Side-chain changes in a nanobody against a bacterial FAS1-like dehydratase domain-containing protein

The target is a bacterial FAS1-like dehydratase domain-containing protein: MTLAEQEQDIEDLKTRFLNREFEERKFEILPEETVEYAITCGETGARFTDPNHPDFQAPATYPSRLAGRATPEDFPDLGGMGMDAGKGVEPLAPIKPGQTLTGKSHLHDIYTKTGRSGRMIFLVTRMELFSEDGTHVANSDTRTVIREKIK

The starting nanobody, numbered sequentially like the target, is: EVQLVESGGGVVQPGGSLRLSCAASGFTFLLNSMYWYRQAAGIERELIASISADGITNYVDSVKGRFTISRDNSENTMYLQMNSLRAEDTGLYYCAKRDFDPDDNDKDDLEDDLVWGQGTLVTVSS

All structures and outcomes here are computed predictions, not assay measurements.

The binder's Asp112, in CDR3, forms a salt bridge with the target's Arg116. Does Asp112 to Gln do anything to predicted binding? Yes, it weakens it, so the starting design remains the running best. The variant has no reliable pose, plausibly because a neutral amide cannot replace the charge pairing.

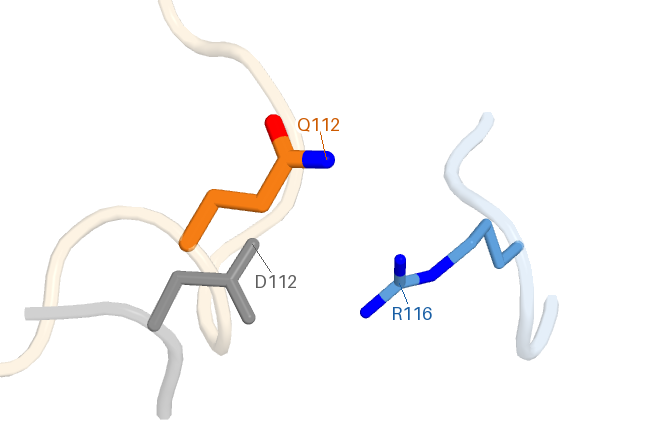
Asp112 to Gln beside target Arg116, with the old side chain gray, the new one orange and the target residue blue. Each close-up shows one of several predicted models, with close polar atoms joined by dashes; the text goes by what most predictions agree on, which may be fewer bonds.

In CDR1, Leu30 rests against target Thr40 and Arg65 and hydrogen-bonds to the latter through its backbone, while Tyr35 touches target Met83 and hydrogen-bonds to the backbone of Asp84. With Leu30 to Asn and Tyr35 to Gln, is predicted binding tighter or looser than the running best? Looser. The binder's placement becomes uncertain. Lost nonpolar contact may matter, but neither change can be blamed alone.

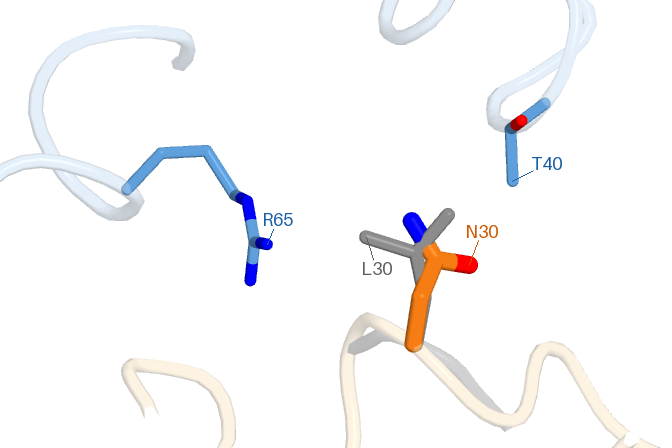
Leu30 to Asn, overlaid on the earlier pose, with target Thr40 and Arg65.

Glu111 in CDR3 makes a salt bridge with target Arg147. Where does Glu111 to Asp stand against the running best in predicted binding? Behind it. No dependable pose emerges. Aspartate keeps the charge but is one carbon shorter, which suggests that reach matters.

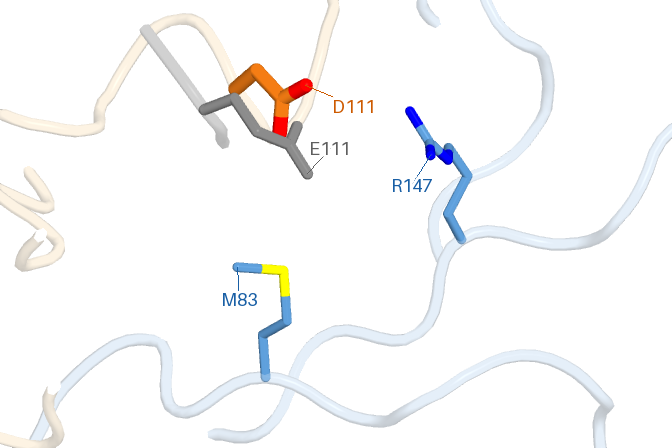
Glu111 to Asp near target Met83 and Arg147.

Suppose the binder's partner for target Arg147 changes instead from Glu111 to Trp. Would that be a predicted upgrade? No, a downgrade. The complex is poorly defined, perhaps because a bulky, neutral ring cannot supply the salt bridge.

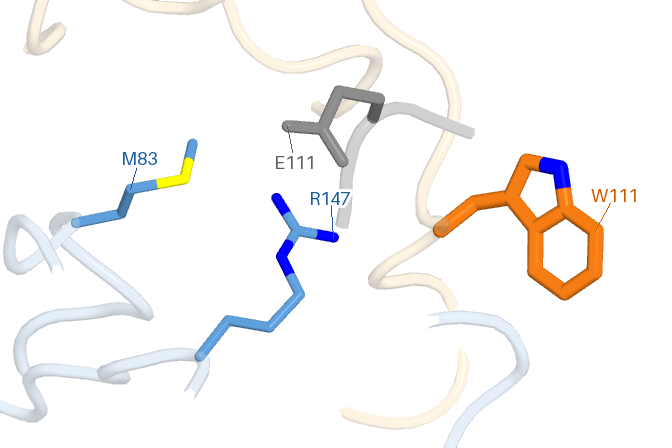
Glu111 to Trp, overlaid on the earlier pose, with target Met83 and Arg147.

In CDR3, Asn105 grazes target Lys113, while Asp109 hydrogen-bonds to target Ser117 and pairs with Arg147. What is the predicted effect of Asn105 to Arg with Asp109 to Gly? Negative. The variant finds no convincing position. Losing the well-connected aspartate is a likely cause, though the added arginine could also contribute.

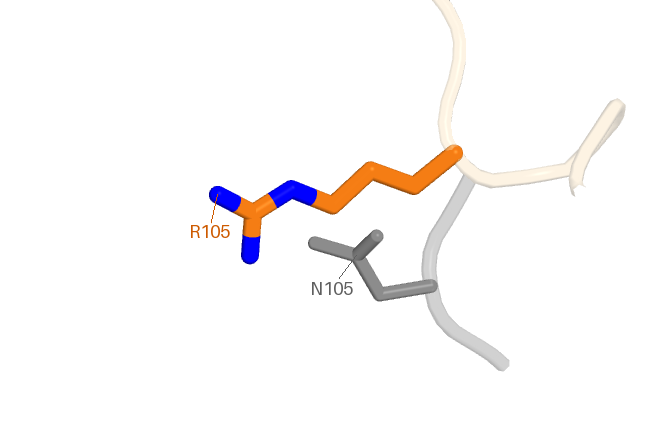
Asn105 to Arg, overlaid on the earlier pose, with no target residue close enough to draw.

The binder's Tyr35 lies against target Met83 and bonds to the backbone of Asp84. If the budget covers only predicted improvements, does Tyr35 to Leu qualify? It doesn't; predicted binding is about flat, and Tyr35 stays.

The leucine makes no steady contact, and the pose shifts. Binder Leu30 trades its Thr40 contact and Arg65 hydrogen bond for target Cys41 and Thr61, Leu31 gains a backbone hydrogen bond with target Lys87, and framework Leu47 leaves target Met81. The new contacts may offset the losses.

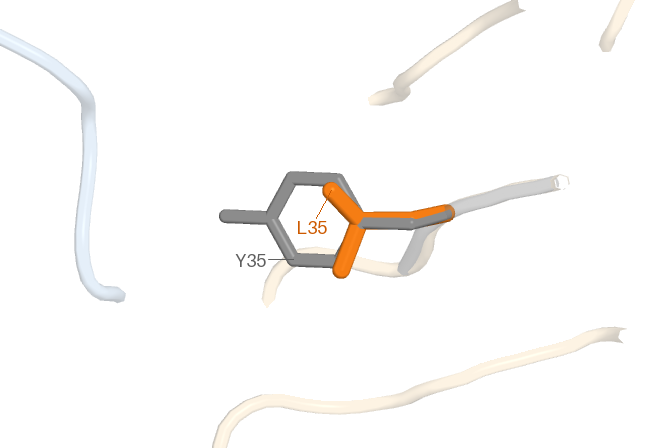
Tyr35 to Leu, with the old binder overlaid on the new pose and no target residue close enough to draw.

Does Asp112 to Gly, at the binder's salt bridge to target Arg116, do anything to predicted binding? Yes, it weakens it. The new contacts are uncertain. As with glutamine, the missing charge is a likely reason, and glycine may also loosen the loop.

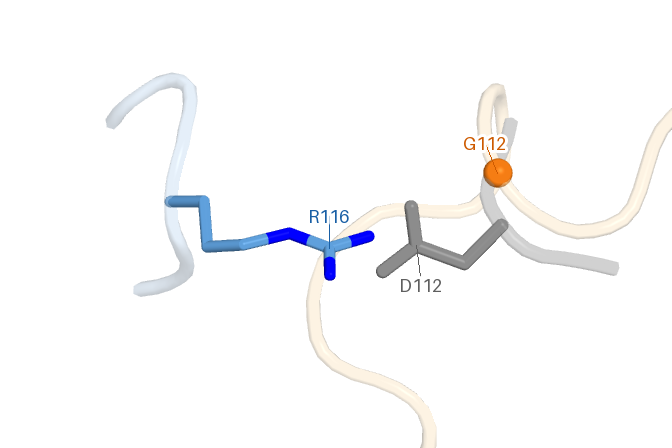
Asp112 to Gly beside target Arg116.

The binder's Asn105 brushes target Lys113, and its Glu111 pairs with target Arg147. With Asn105 to Asp and Glu111 to Asp, is the variant expected to bind more tightly or more loosely? More loosely. It has no trustworthy pose. Shortening residue 111 is already unfavorable alone, and the extra acid does not rescue it.

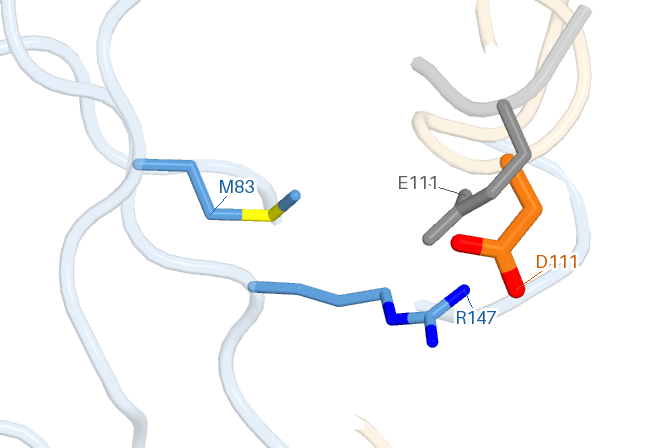
Glu111 to Asp with target Met83 and Arg147.

Leu31 in CDR1 sits against target Tyr37 and Cys41. Where does Leu31 to Asp stand relative to the running best in predicted binding? Ahead, and it becomes the new running best. Asp31 forms a salt bridge with Arg65 on a target helix, while binder Leu30 loses its contact with target Thr40 and its backbone bond to Arg65. The charge pair seems to be worth more than the contacts given up.

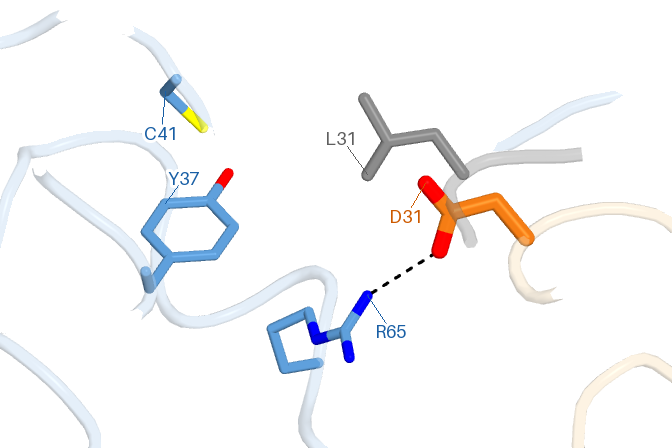
Leu31 to Asp among target Tyr37, Cys41 and Arg65.

Leu110 in CDR3 nestles among Met83, Met120, Val145 and Arg147 on the target's strands. Would swapping Leu110 to Trp be a predicted upgrade? No, a large downgrade. The binder cannot be placed reliably. Both side chains are hydrophobic, so the much larger indole probably does not fit the space.

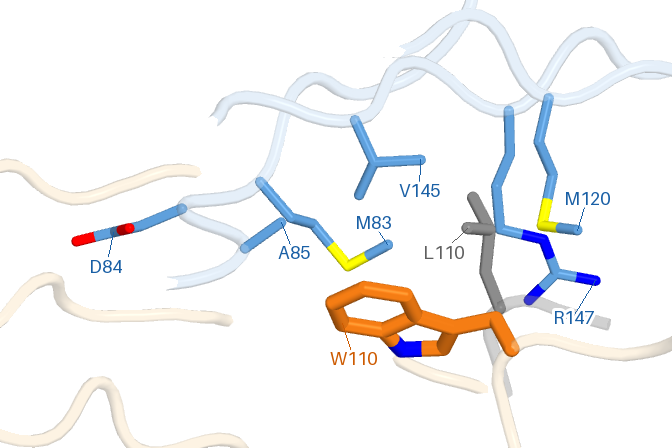
Leu110 to Trp among target Met83, Asp84, Ala85, Met120, Val145 and Arg147.

The binder's Glu111 still pairs with target Arg147. What is the predicted effect of Glu111 to Gln? Strongly negative. No clear binding mode remains. Glutamine has glutamate's length without its charge, so together with the aspartate result this suggests that the position needs both.

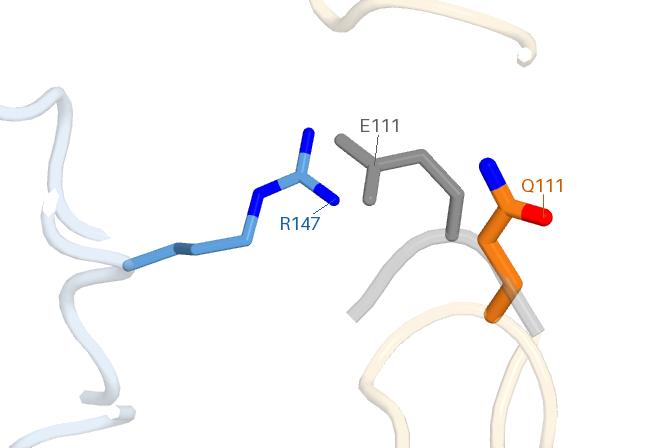
Glu111 to Gln beside target Arg147.

The binder's Asp31 and Glu111 pair with target Arg65 and Arg147, respectively. On a budget reserved for improvements, does Asp31 to Gly with Glu111 to Gln qualify? It doesn't; predicted binding falls sharply. The pose is unresolved, and since Gln111 alone causes a large drop, the cost of the glycine is unknown.

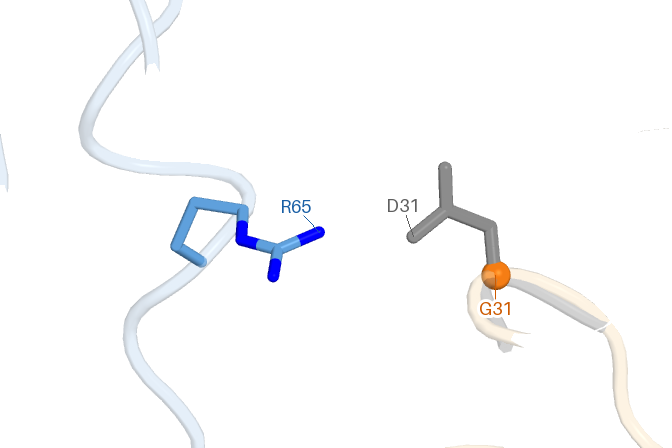
Asp31 to Gly, overlaid on the earlier pose, with target Arg65.

Lys107 in CDR3 hydrogen-bonds through its backbone to target Lys113. Does Lys107 to Met do anything to predicted binding? Yes, it strengthens it greatly, and the change is carried forward. Met107 keeps the backbone bond and settles against target Met120, Phe122 and Val145. A flexible, uncharged side chain likely suits this nonpolar strand surface, where burying lysine's charge would be costly.

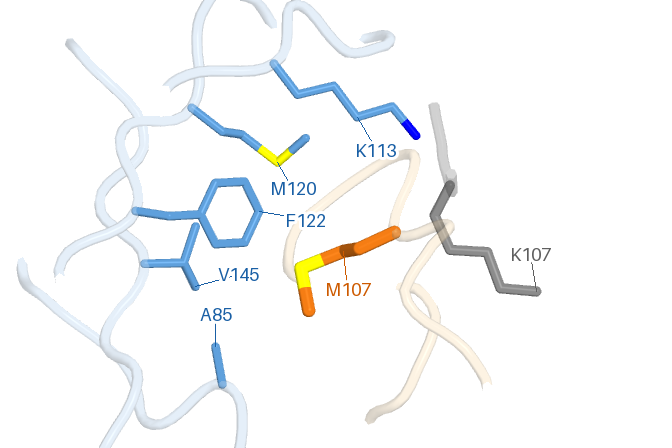
Lys107 to Met among target Ala85, Lys113, Met120, Phe122 and Val145.

The binder's Tyr35 contacts target Met83 and the Asp84 backbone, and its Asp112 pairs with target Arg116. With Tyr35 to Trp and Asp112 to Glu, is predicted binding tighter or looser? Much looser. The modelled arrangement is unreliable. Each change enlarges a side chain while keeping its general character, so crowding or altered bonding geometry may be responsible, but their effects cannot be separated.

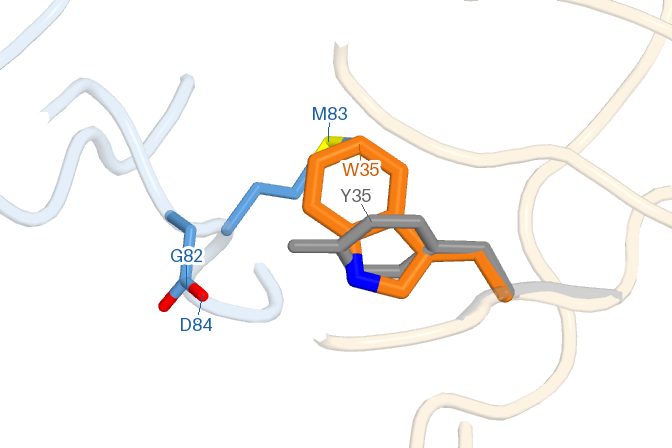
Tyr35 to Trp, overlaid on the earlier pose, with target Gly82, Met83 and Asp84.

The binder's Met107 covers target Met120, Phe122 and Val145 and bonds to Lys113. Where does Met107 to Glu stand against the running best in predicted binding? Far behind. Glu107 only skims target Met120, although binder Arg98 gains contact with target Met83. Methionine outperforms both lysine and glutamate, which suggests that this patch disfavors charge of either sign.

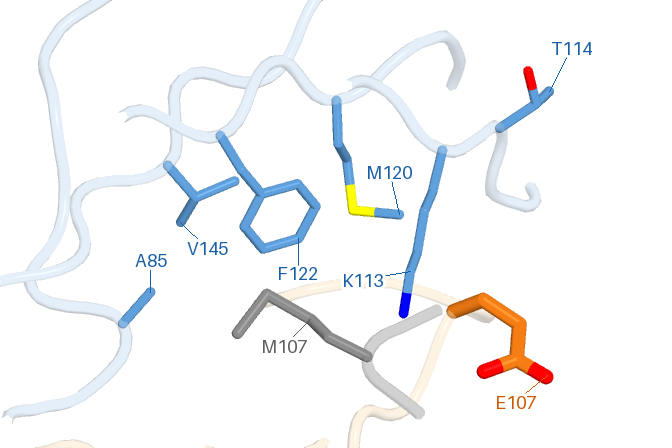
Met107 to Glu among target Ala85, Lys113, Thr114, Met120, Phe122 and Val145.

Tyr59 in CDR2 just reaches target Met81, and Asp113 in CDR3 has no steady target contact. Would Tyr59 to Lys with Asp113 to Leu be a predicted upgrade? Yes, an upgrade, and both changes join the running best.

Lys59 only brushes target Met81, as Leu113 does target Val145, so their direct contacts explain little. Elsewhere, binder Arg98 gains packing and a salt bridge with target Asp84, and binder Asp101 pairs with target Arg143. The binder's Leu47 and Phe100 lose contact with target Met83 and Ala85, respectively. The benefit may come from CDR3 settling differently, and neither change can be credited alone.

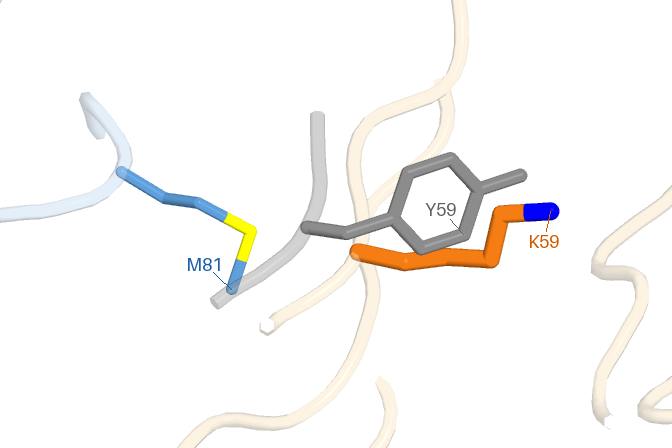
Tyr59 to Lys beside target Met81.

Arg98 in CDR3 now lies against target Asp84 and Ala85, engaging Asp84 through a salt bridge and a hydrogen bond to its backbone. What is the predicted effect of Arg98 to Tyr? Strongly negative. Tyr98 rests on target Met83 instead. Binder Asp101 loses its bridge to target Arg143 and binder Pro102 leaves target Ala85 and Phe122, while binder Leu30 picks up target Tyr37, Thr40 and Cys41. Arginine's charge pairing probably helps hold the neighboring loop in place.

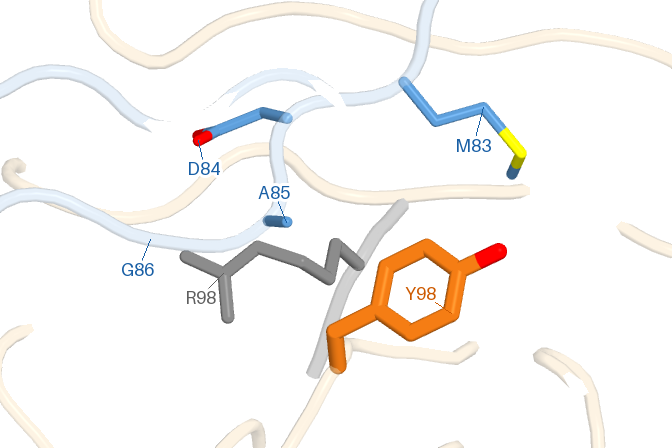
Arg98 to Tyr along target Met83, Asp84, Ala85 and Gly86.

The best design overall carries Leu31 to Asp, Tyr59 to Lys, Lys107 to Met and Asp113 to Leu. It has a confidently modelled interface and is predicted to bind far better than the start: EVQLVESGGGVVQPGGSLRLSCAASGFTFLDNSMYWYRQAAGIERELIASISADGITNKVDSVKGRFTISRDNSENTMYLQMNSLRAEDTGLYYCAKRDFDPDDNDMDDLEDLLVWGQGTLVTVSS

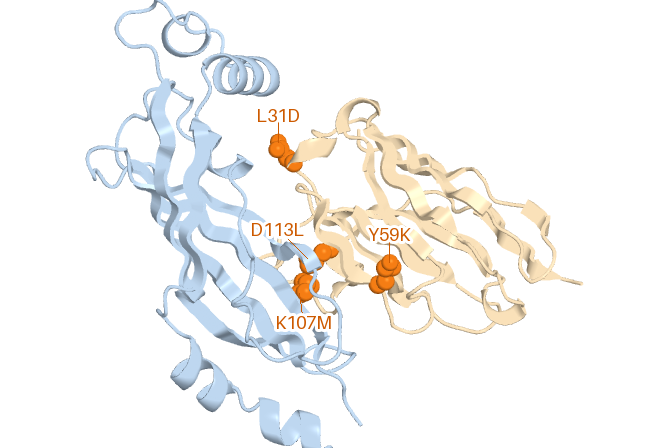
The final complex, with the target pale blue, the binder pale orange and side chains that differ from the start as orange spheres.

The predictions favor a binder that meets this target's arginines with acids: Asp31 for Arg65, Asp101 and Asp103 for Arg143, Asp108 and Asp112 for Arg116, and Asp109 and Glu111 for Arg147. Single changes support the choices at 31, 111 and 112, while the others rest mainly on modelled contacts. The target's Asp84 calls for the opposite charge, supplied by binder Arg98.

On the target's nonpolar strand surface, around Met83, Met120, Phe122 and Val145, the predictions favor medium-sized hydrophobic side chains, the binder's Met107 and Leu110. Binder position 35 accepts tyrosine or, in the starting design, leucine with a shifted pose. The predictions argue against charge at 107, tryptophan at 110, a shorter or neutral residue at 111, loss of the acid at 112 and tyrosine at 98.